# A minibinder against a Janibacter melonis polyketide cyclase family protein

This site asks a binder to cover a stretch of β-sheet and its adjoining loops, where aromatic and aliphatic side chains lie among acids and bases. Burying the nonpolar patches means approaching charges that need either water or a partner. The target is the polyketide cyclase / dehydrase and lipid transport protein of Janibacter melonis, and the binder has 81 residues.

Target sequence: MRVGRVDVVDDTFVRGAAEDVRAALDARGLPDPGATGWPRGCGVGEVEDRGPKGVRWVSTGRLVGSMEIWLEPVPGGTLVHHYVRGTGRHPWRSPATLARDHTVGWKRLVHEVKDEIEGRAQSAG

Starting binder: MSSEEEVERALEELVGSAKSLDELVKEVAKRLGRPLSLEELAAAYIAYMRKLYPGHPPPEEMDEPHEKPNEAFARILKEIQ

The two are predicted to dock like this:
Amino acid sequence: MRVGRVDVVDDTFVRGAAEDVRAALDARGLPDPGATGWPRGCGVGEVEDRGPKGVRWVSTGRLVGSMEIWLEPVPGGTLVHHYVRGTGRHPWRSPATLARDHTVGWKRLVHEVKDEIEGRAQSAG
Amino acid sequence: MSSEEEVERALEELVGSAKSLDELVKEVAKRLGRPLSLEELAAAYIAYMRKLYPGHPPPEEMDEPHEKPNEAFARILKEIQ
């Protein structure tokens, strides 16, 4: 079993309102990995729903610890922040590999949200 | 080199020595030879935030009297537009 610290910080700017970003994340089932497959190999423990500010939850499985999606409203849009503070646990993947794979999956997902929301604004405008 | 890559490289080189978001934005704009777009300002804000809070969210309550980073973002955005 390879065990070690996993810390992730990721930031993405979306030209849209925080509540629209939150709704798009909810539509994808977050933080539950079911439909999206993200976070891979993780279960969801205690969830703190912060409404338009986002969601915090306890992660179990491959990444054990705390996860957060924080939605910061800024002029012109929303900053979507993602934090992981935990421990990687995998038979043969390093903590660094787990962090990298987690971030790649997150970036794919959050950019789908970004494209969706920014596509609506262009079509409406 | 794409505009996005050019901005990212400029931020990597300049954020460490910047004493304010204003200074960072000015130095990046100077390097590019033009004002920053909204997307580029957001990138500069993110870089500056990570300098101040490298692994954690900013405190939700902070002592004043000085301008918070997101307030500076708003002010600078008005200046660009």
């Amino acid at each position: 079993m390879r065990v070690g610290r996993v810390d992730v910080v990721d930031d993405t700017f979306v030209r849209g309102a925080a509540e629209d970003v939150r709704a798009a994340l909810d539509a994808r089932g977050l933080p539950d990995p079911g439909a999206t497959g993200w976070p891979r190999g993780c279960g969801v423990g205690e969830v703190e729903d912060r409404g338009p500010k986002g969601v915090r939850w306890v992660s179990t499985g491959r990444l054990v610890g705390s996860m957060e999606i924080w939605l910061e409203p800024v002029p012109g849009g929303t900053l979507v922040h993602h934090y992981v503070r935990g421990t990687g646990r995998h038979p043969w993947r390093s903590p660094a590999t787990l962090a990298r794979d987690h971030t790649v999956g997150w970036k794919r997902l959050v950019h789908e949200v970004k494209d969706e929301i920014e596509g609506r604004a262009q079509s409406a405008g | 080199m794409s505009s996005e890559e050019e901005v990212e490289r400029a931020l990597e080189e300049l954020v460490g020595s910047a004493k304010s978001l204003d200074e960072l934005v000015k130095e990046v704009a100077k390097r590019l030879g033009r004002p920053l777009s909204l997307e580029e300002l957001a990138a500069a804000y993110i870089a500056y935030m990570r300098k101040l809070y490298p692994g954690h969210p900013p405190p939700e309550e902070m002592d004043e009297p000085h301008e918070k980073p997101n307030e500076a973002f708003a002010r600078i955005l008005k200046e660009i537009q």

All structures and binding effects here are computed, and would need confirming by experiment. Each step applies script-chosen mutations to the incumbent, the best design so far, and is judged against it. Mutations always refer to the binder.

## Helix 3 across the sheet

The first step combines Leu38Glu, Arg50Ile and His56Asn, and the modelled interface deteriorates sharply. In the starting design, binder Leu38 rests against target Phe13, Arg15 and Gly76, while binder Arg50 pairs with target Asp11 and hydrogen-bonds to target Tyr83. Binder His56 only grazes the sheet. The variant cannot be placed reliably, plausibly because it gives up a nonpolar contact and a salt bridge together.

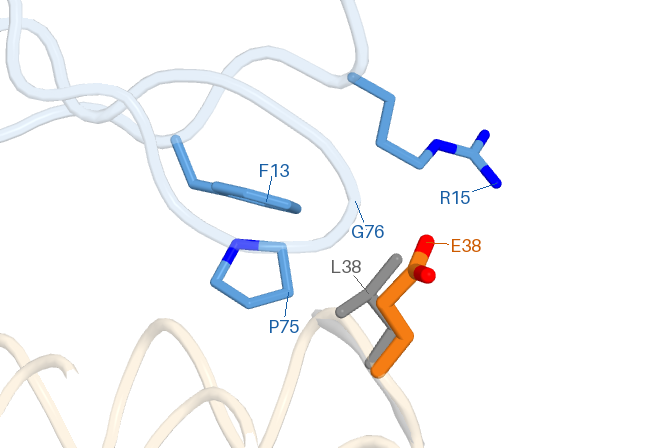
Leu38Glu is overlaid on the earlier pose near target Phe13 and Arg15, with the old side chain gray, the new orange and target residues blue. Throughout, dashed lines are the polar contacts of just the one model drawn; the text goes by what most predictions agree on, which may be fewer bonds.

Tyr45Ala, Arg50Tyr and Leu77Phe together rank far worse, with no dependable binding mode. Alanine cannot reproduce binder Tyr45's hydrogen bond to target Glu72 or its packing against target Leu79, and tyrosine at 50 offers target Asp11 no countercharge. Binder Leu77, on target Pro75, also grows bulkier. Any of these could contribute.

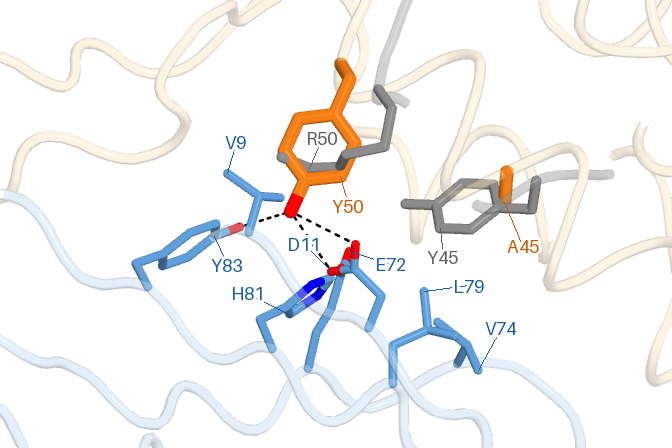
Arg50Tyr and Tyr45Ala are shown with target Asp11, Glu72, Leu79 and Tyr83.

## Helix 4 and the loop around target Pro75

With Asn70Arg, Phe73Met and Ala74Gly, the modelled interface improves. Where the asparagine hardly reaches target Glu72, binder Arg70 forms a salt bridge with it and lies against target Val74. Binder Met73 extends the phenylalanine's contact with Val74 to target Pro75, from which binder Gly74 largely withdraws. Binder Tyr45 also gains Val74, while binder Arg50 loses target Val9. The new charge pair is an attractive explanation, though this step does not isolate it. All three mutations carry forward.

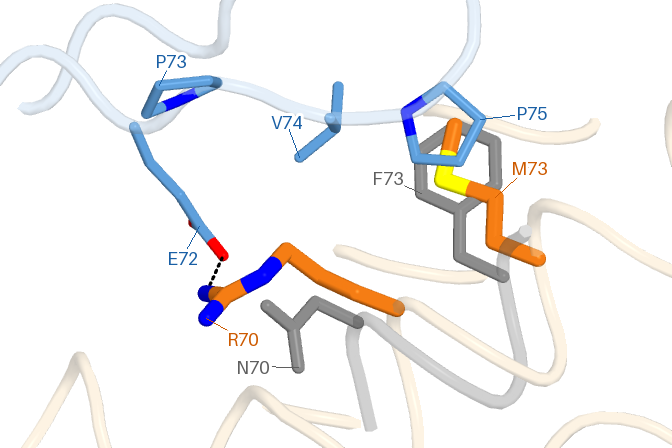
Asn70Arg and Phe73Met appear beside target Glu72, Val74 and Pro75.

## Helix 3 and the binder's long loop

Glu39Asp, Met62Asn and His66Arg are predicted to be harmless but bring no gain, so the incumbent stays. The shorter binder Asp39 keeps the salt bridges to target Arg15 and Lys114 but loses target Phe13. Binder Arg66 picks up target Trp70, and position 62 has no lasting contact either way. The changes may be minor or may cancel.

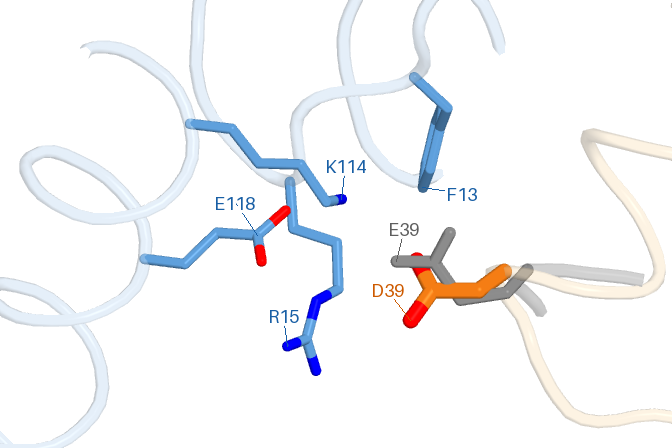
Glu39Asp is shown among target Phe13, Arg15, Lys114 and Glu118.

Met49Glu with His56Gly ranks worse. Binder Met49 has no persistent partner, whereas the glutamate sits near two target acids, Asp11 and Glu72. Glycine gives up the histidine's packing against target Arg85. New backbone hydrogen bonds, from binder Pro57 to target Arg85 and binder Pro59 to target Arg56, apparently do not compensate. Either repulsion or a more flexible loop could be responsible.

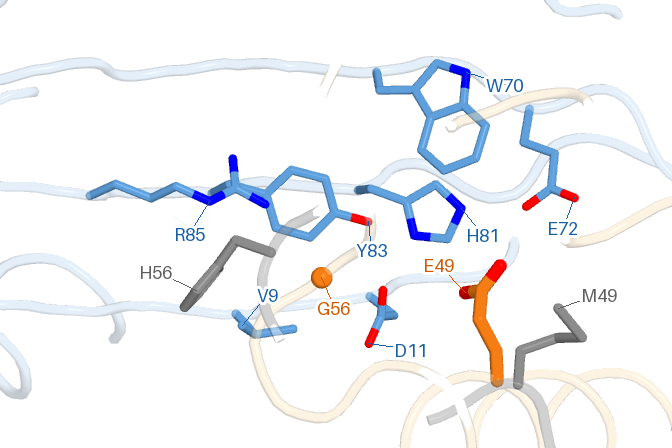
His56Gly and Met49Glu appear with target Asp11, Glu72, Tyr83 and Arg85.

## The patch around target Phe13

The step to Leu38Arg, Glu39Lys and Ala42Asn is predicted to be very harmful, and yields no credible complex. All three original residues touch target Phe13. The replacements would make that cover more polar and bring positive charges toward target Arg15 and Lys114, probably turning attraction into repulsion.

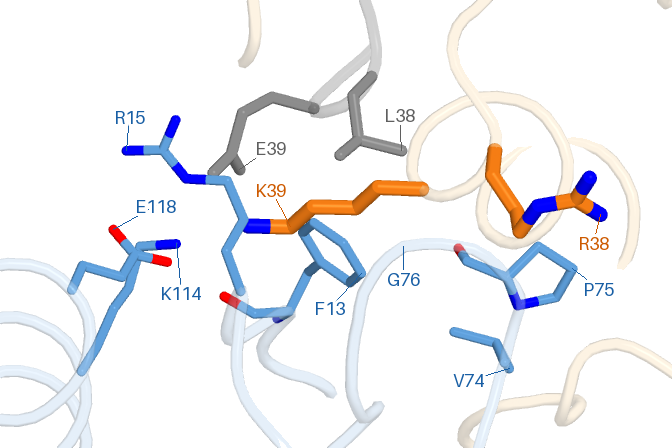
Leu38Arg and Glu39Lys are overlaid on the earlier pose near target Phe13, Arg15 and Lys114.

Glu39Asp, Ala42Glu and Asp63Glu rank far worse, leaving the binder's placement uncertain. Binder Asp39 is tolerated in an earlier combination, and binder Asp63 has no steady partner. Suspicion therefore falls on Ala42Glu, which would put a carboxylate where a methyl group meets target Phe13.

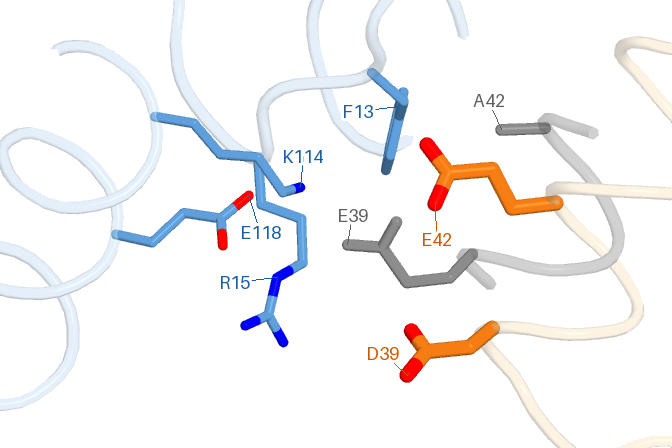
Glu39Asp and Ala42Glu are laid onto the earlier pose beside target Phe13 and Arg15.

The modelled interface deteriorates badly with Leu38Met, Arg50Glu and Met62Ile. Binder Met38 keeps the leucine's neighbours, and position 62 stays disengaged. The clear difference is at binder position 50, where glutamate loses the salt bridge to target Asp11 and finds nothing else. Charge reversal there is the likeliest cause.

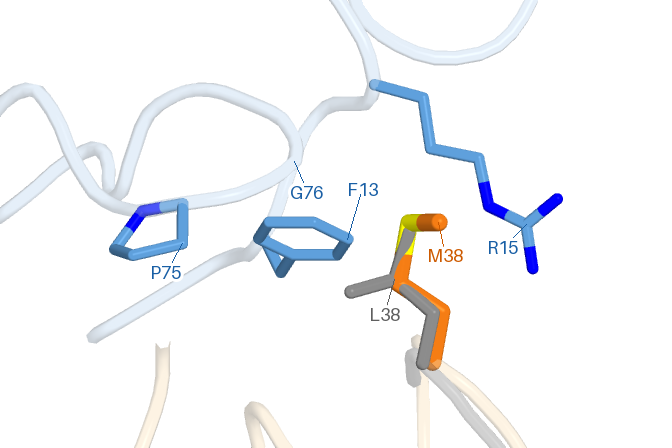
Leu38Met is shown with target Phe13, Arg15 and Gly76.

## Around target Glu72

Leu38Phe, Met62Phe and Arg70Ala rank far worse. Binder Phe38 still touches target Phe13 but trades target Arg15 for Pro75, and binder Phe62 finds no partner. Alanine at 70 surrenders the salt bridge to target Glu72, and packing against target Val74 falls away both there and at binder Tyr45. This may undo the earlier gain on helix 4, though the larger ring at 38 could share the blame.

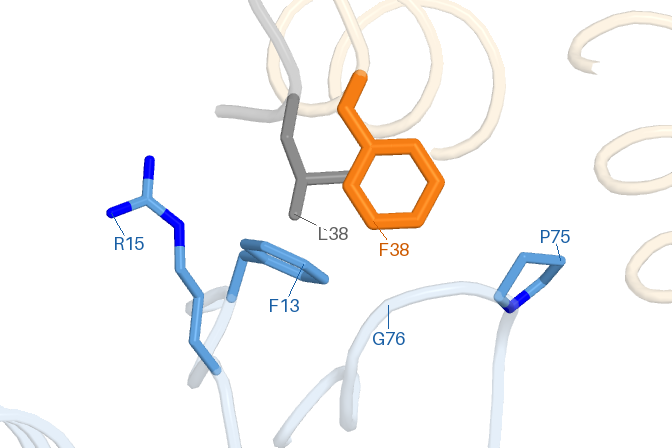
Leu38Phe appears beside target Phe13, Arg15, Pro75 and Gly76.

Together, Tyr45Glu, Arg70Met and Gly74Tyr are predicted to be severely harmful. No reliable pose emerges, but target Glu72 would lose both its tyrosine and its arginine partner and face another acid instead. A tyrosine at binder position 74 might also crowd target Pro75.

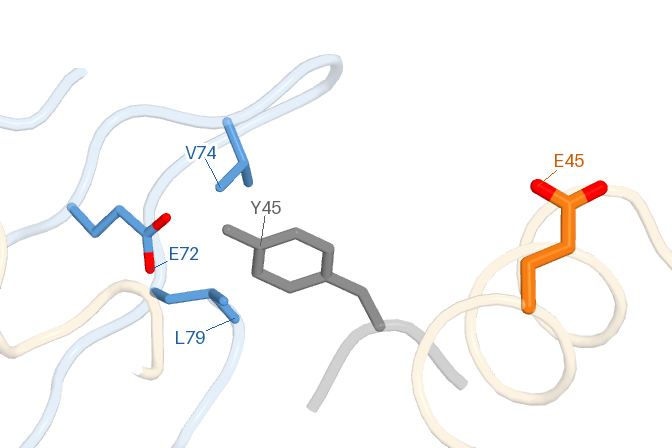
Tyr45Glu is overlaid on the earlier pose with target Glu72, Val74 and Leu79.

With Tyr45Arg and Pro59Gln, the modelled interface deteriorates greatly. Binder Arg45 makes a salt bridge to target Glu72 and retains target Val74 and Leu79, while position 59 stays free. But the pose shifts: despite some new contacts, binder Arg70 loses Glu72 and binder Glu39 loses target Lys114. The new arginine seems to displace an existing charge pair instead of adding to it.

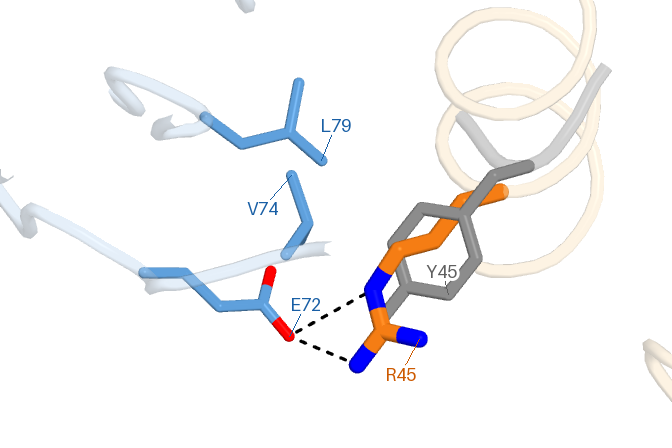
Tyr45Arg is shown against target Glu72, Val74 and Leu79.

Ile46Val plus Arg70Tyr ranks worse. Valine keeps the isoleucine's contacts with target Asp11 and Leu79. Binder Tyr70 lies on target Val74 and Pro75 but forfeits the salt bridge to Glu72, suggesting that ring packing is a poor substitute for a polar interaction with that acid. The smaller valine may also cost something.

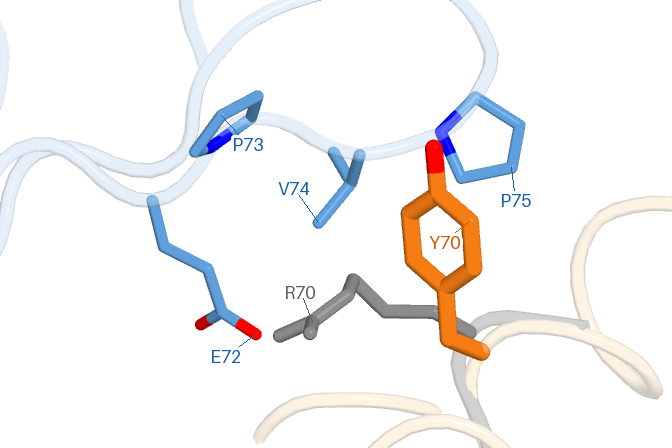
Arg70Tyr appears with target Glu72, Val74 and Pro75.

## The middle of the sheet and its flanks

Met49Glu and Pro69Leu are jointly predicted to be helpful, and both enter the incumbent. The local contacts do not explain why: binder Glu49 sits near the like charge of target Glu72, and neither proline nor leucine at 69 holds on to the target. Elsewhere, binder Glu60 gains a salt bridge to target Arg56, while binder Arg70 loses target Val74. Replacing a proline in helix 4 may let the backbone settle differently, but that is conjecture.

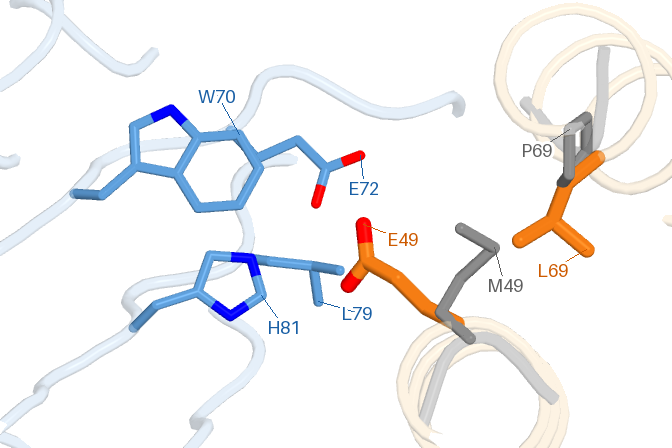
Met49Glu and Pro69Leu are shown with target Trp70, Glu72, Leu79 and His81.

Ala42Ile, Tyr45His and Glu49Tyr rank far worse, and the binder has no convincing placement. Isoleucine adds branched bulk against target Phe13, and histidine may be too short to span target Glu72, Val74 and Leu79 as tyrosine does. Removing the like charge at binder position 49 does not rescue the combination.

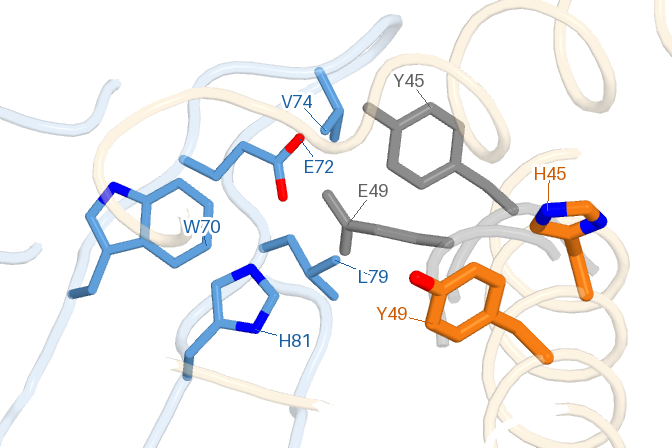
Tyr45His and Glu49Tyr appear among target Trp70, Glu72, Val74 and Leu79.

The pairing of Glu49Phe with Pro57Glu is predicted to be very harmful, again without a trustworthy pose. Binder Pro57 rests on target Tyr83 and restricts the loop backbone, and glutamate would probably do neither well. A large ring at binder position 49 could also be hard to accommodate.

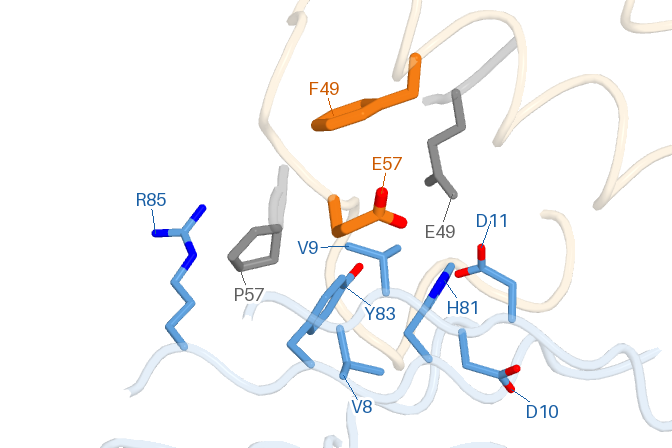
Glu49Phe and Pro57Glu are laid onto the earlier pose near target Asp11, His81 and Tyr83.

Under Ala42Pro, Arg50Met and Glu60Asp, the modelled interface deteriorates steeply. Binder Pro42 still meets target Phe13, but binder Leu38 and Glu39 both come off that ring, as might happen if proline distorts helix 3. Binder Met50 cannot form the salt bridge to target Asp11. The shorter binder Asp60 keeps target Arg50 and Arg56 but loses Lys53. With losses in separate regions, no single cause stands out.

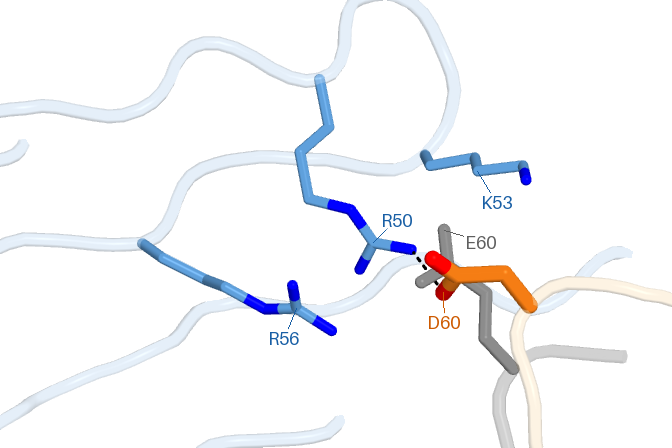
Glu60Asp is shown with target Arg50, Lys53 and Arg56.

Ala42Phe, Glu49Met and Met73Phe rank far worse, with no well-defined complex. The latter two restore residues that earlier incumbents accommodate, which points toward Ala42Phe. The space against target Phe13 probably fits a methyl group but not another ring.

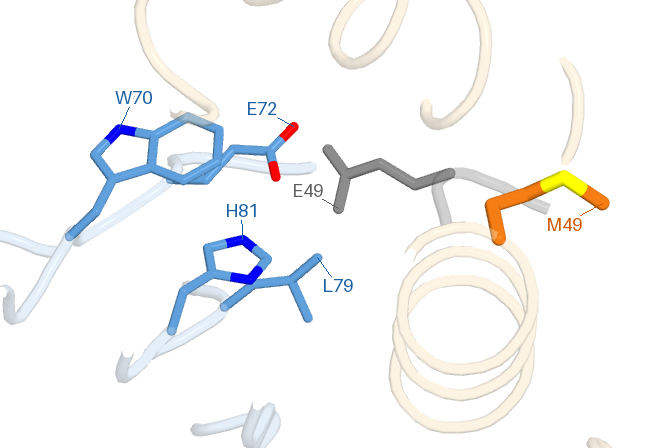
Glu49Met is overlaid on the earlier pose beside target Trp70, Glu72 and His81.

Glu39Asp, Glu49Met and Arg70Gln leave the ranking essentially unchanged and are not kept. Binder Asp39 holds target Arg15 but loses Phe13 and Lys114, while binder Met49 removes a like charge and touches target Trp70 and His81. Binder Gln70 replaces the salt bridge to target Glu72 with a hydrogen bond and preserves the arginine's bond to the backbone of target Pro73. A neutral donor may thus suffice, unless gains at 49 mask a loss.

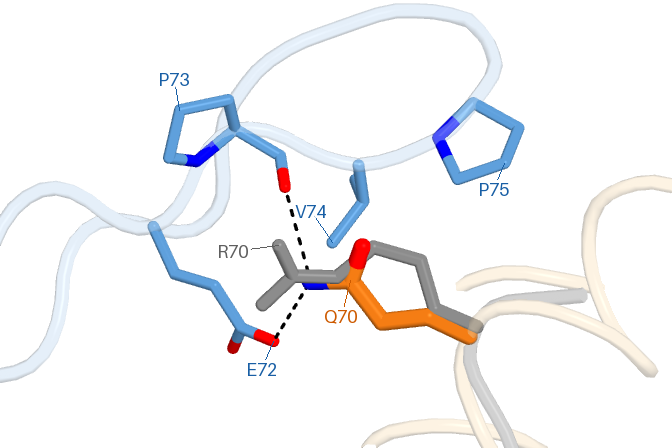
Arg70Gln appears beside target Glu72, Pro73 and Val74.

Arg31Lys, His56Gly and Gly74Ala are predicted to be harmful. Binder position 31 has no regular target contact, Ala74 regains packing against target Pro75, and binder Gly56 makes a backbone hydrogen bond to target Arg85. Binder Pro58, however, leaves target Trp70. Both steps containing His56Gly rank worse, consistent with glycine loosening the loop, although neither tests it alone.

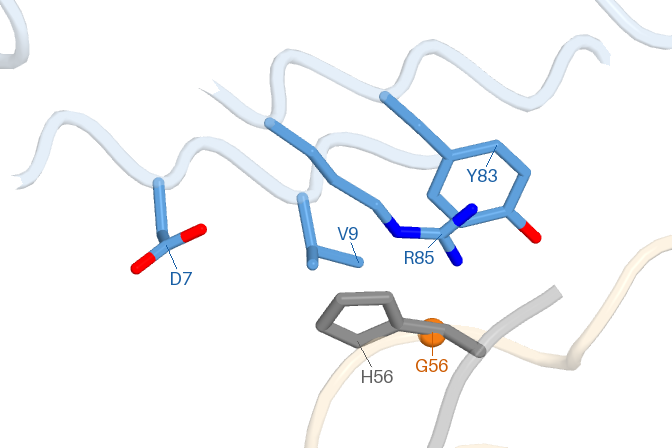
His56Gly is shown with target Val9, Tyr83 and Arg85.

## The interface as a whole

The best design carries Met49Glu, Pro69Leu, Asn70Arg, Phe73Met and Ala74Gly. It ranks far better than the start, and its interface is predicted with confidence.

Final binder: MSSEEEVERALEELVGSAKSLDELVKEVAKRLGRPLSLEELAAAYIAYERKLYPGHPPPEEMDEPHEKLREAMGRILKEIQ

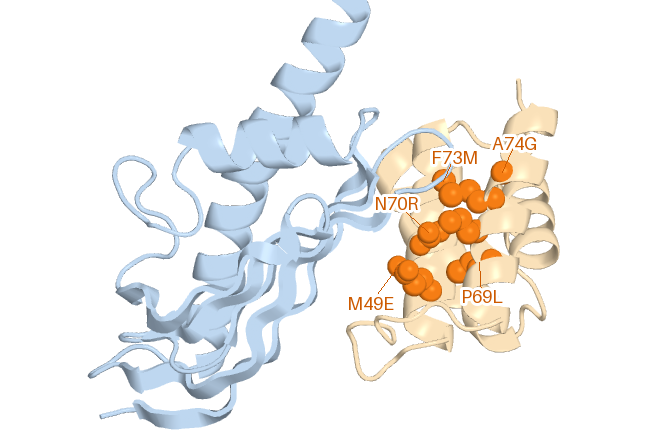
The final complex shows the target in pale blue and the binder in pale orange, with side chains that differ from the start as orange spheres.

Because the mutations come in groups, the preferences of individual positions remain inferences. Along binder helix 3, the predictions favor leucine at 38 and a small alanine at 42 over target Phe13, with an acid at 39 facing target Arg15. They favor tyrosine at 45, which combines a hydrogen bond to target Glu72 with nonpolar packing, isoleucine at 46 against target Leu79, and arginine at 50 opposite target Asp11.

In the binder's loop, the favored arrangement sets prolines 57 and 58 on target Tyr83 and Trp70, and glutamate at 60 among target Arg50, Lys53 and Arg56. On helix 4 it places a long hydrogen-bond donor at 70, arginine or perhaps glutamine, beside target Glu72, with binder Met73 and Leu77 covering target Pro75. Binder position 49 appears to accept glutamate or methionine.

The predictions argue against reversing the charges at binder positions 39 and 50, putting glycine at 56, or leaving position 70 without a polar link to target Glu72. Above all, they favor keeping binder Ala42, Tyr45 and Arg50, since every combination that replaces one of them ranks far worse.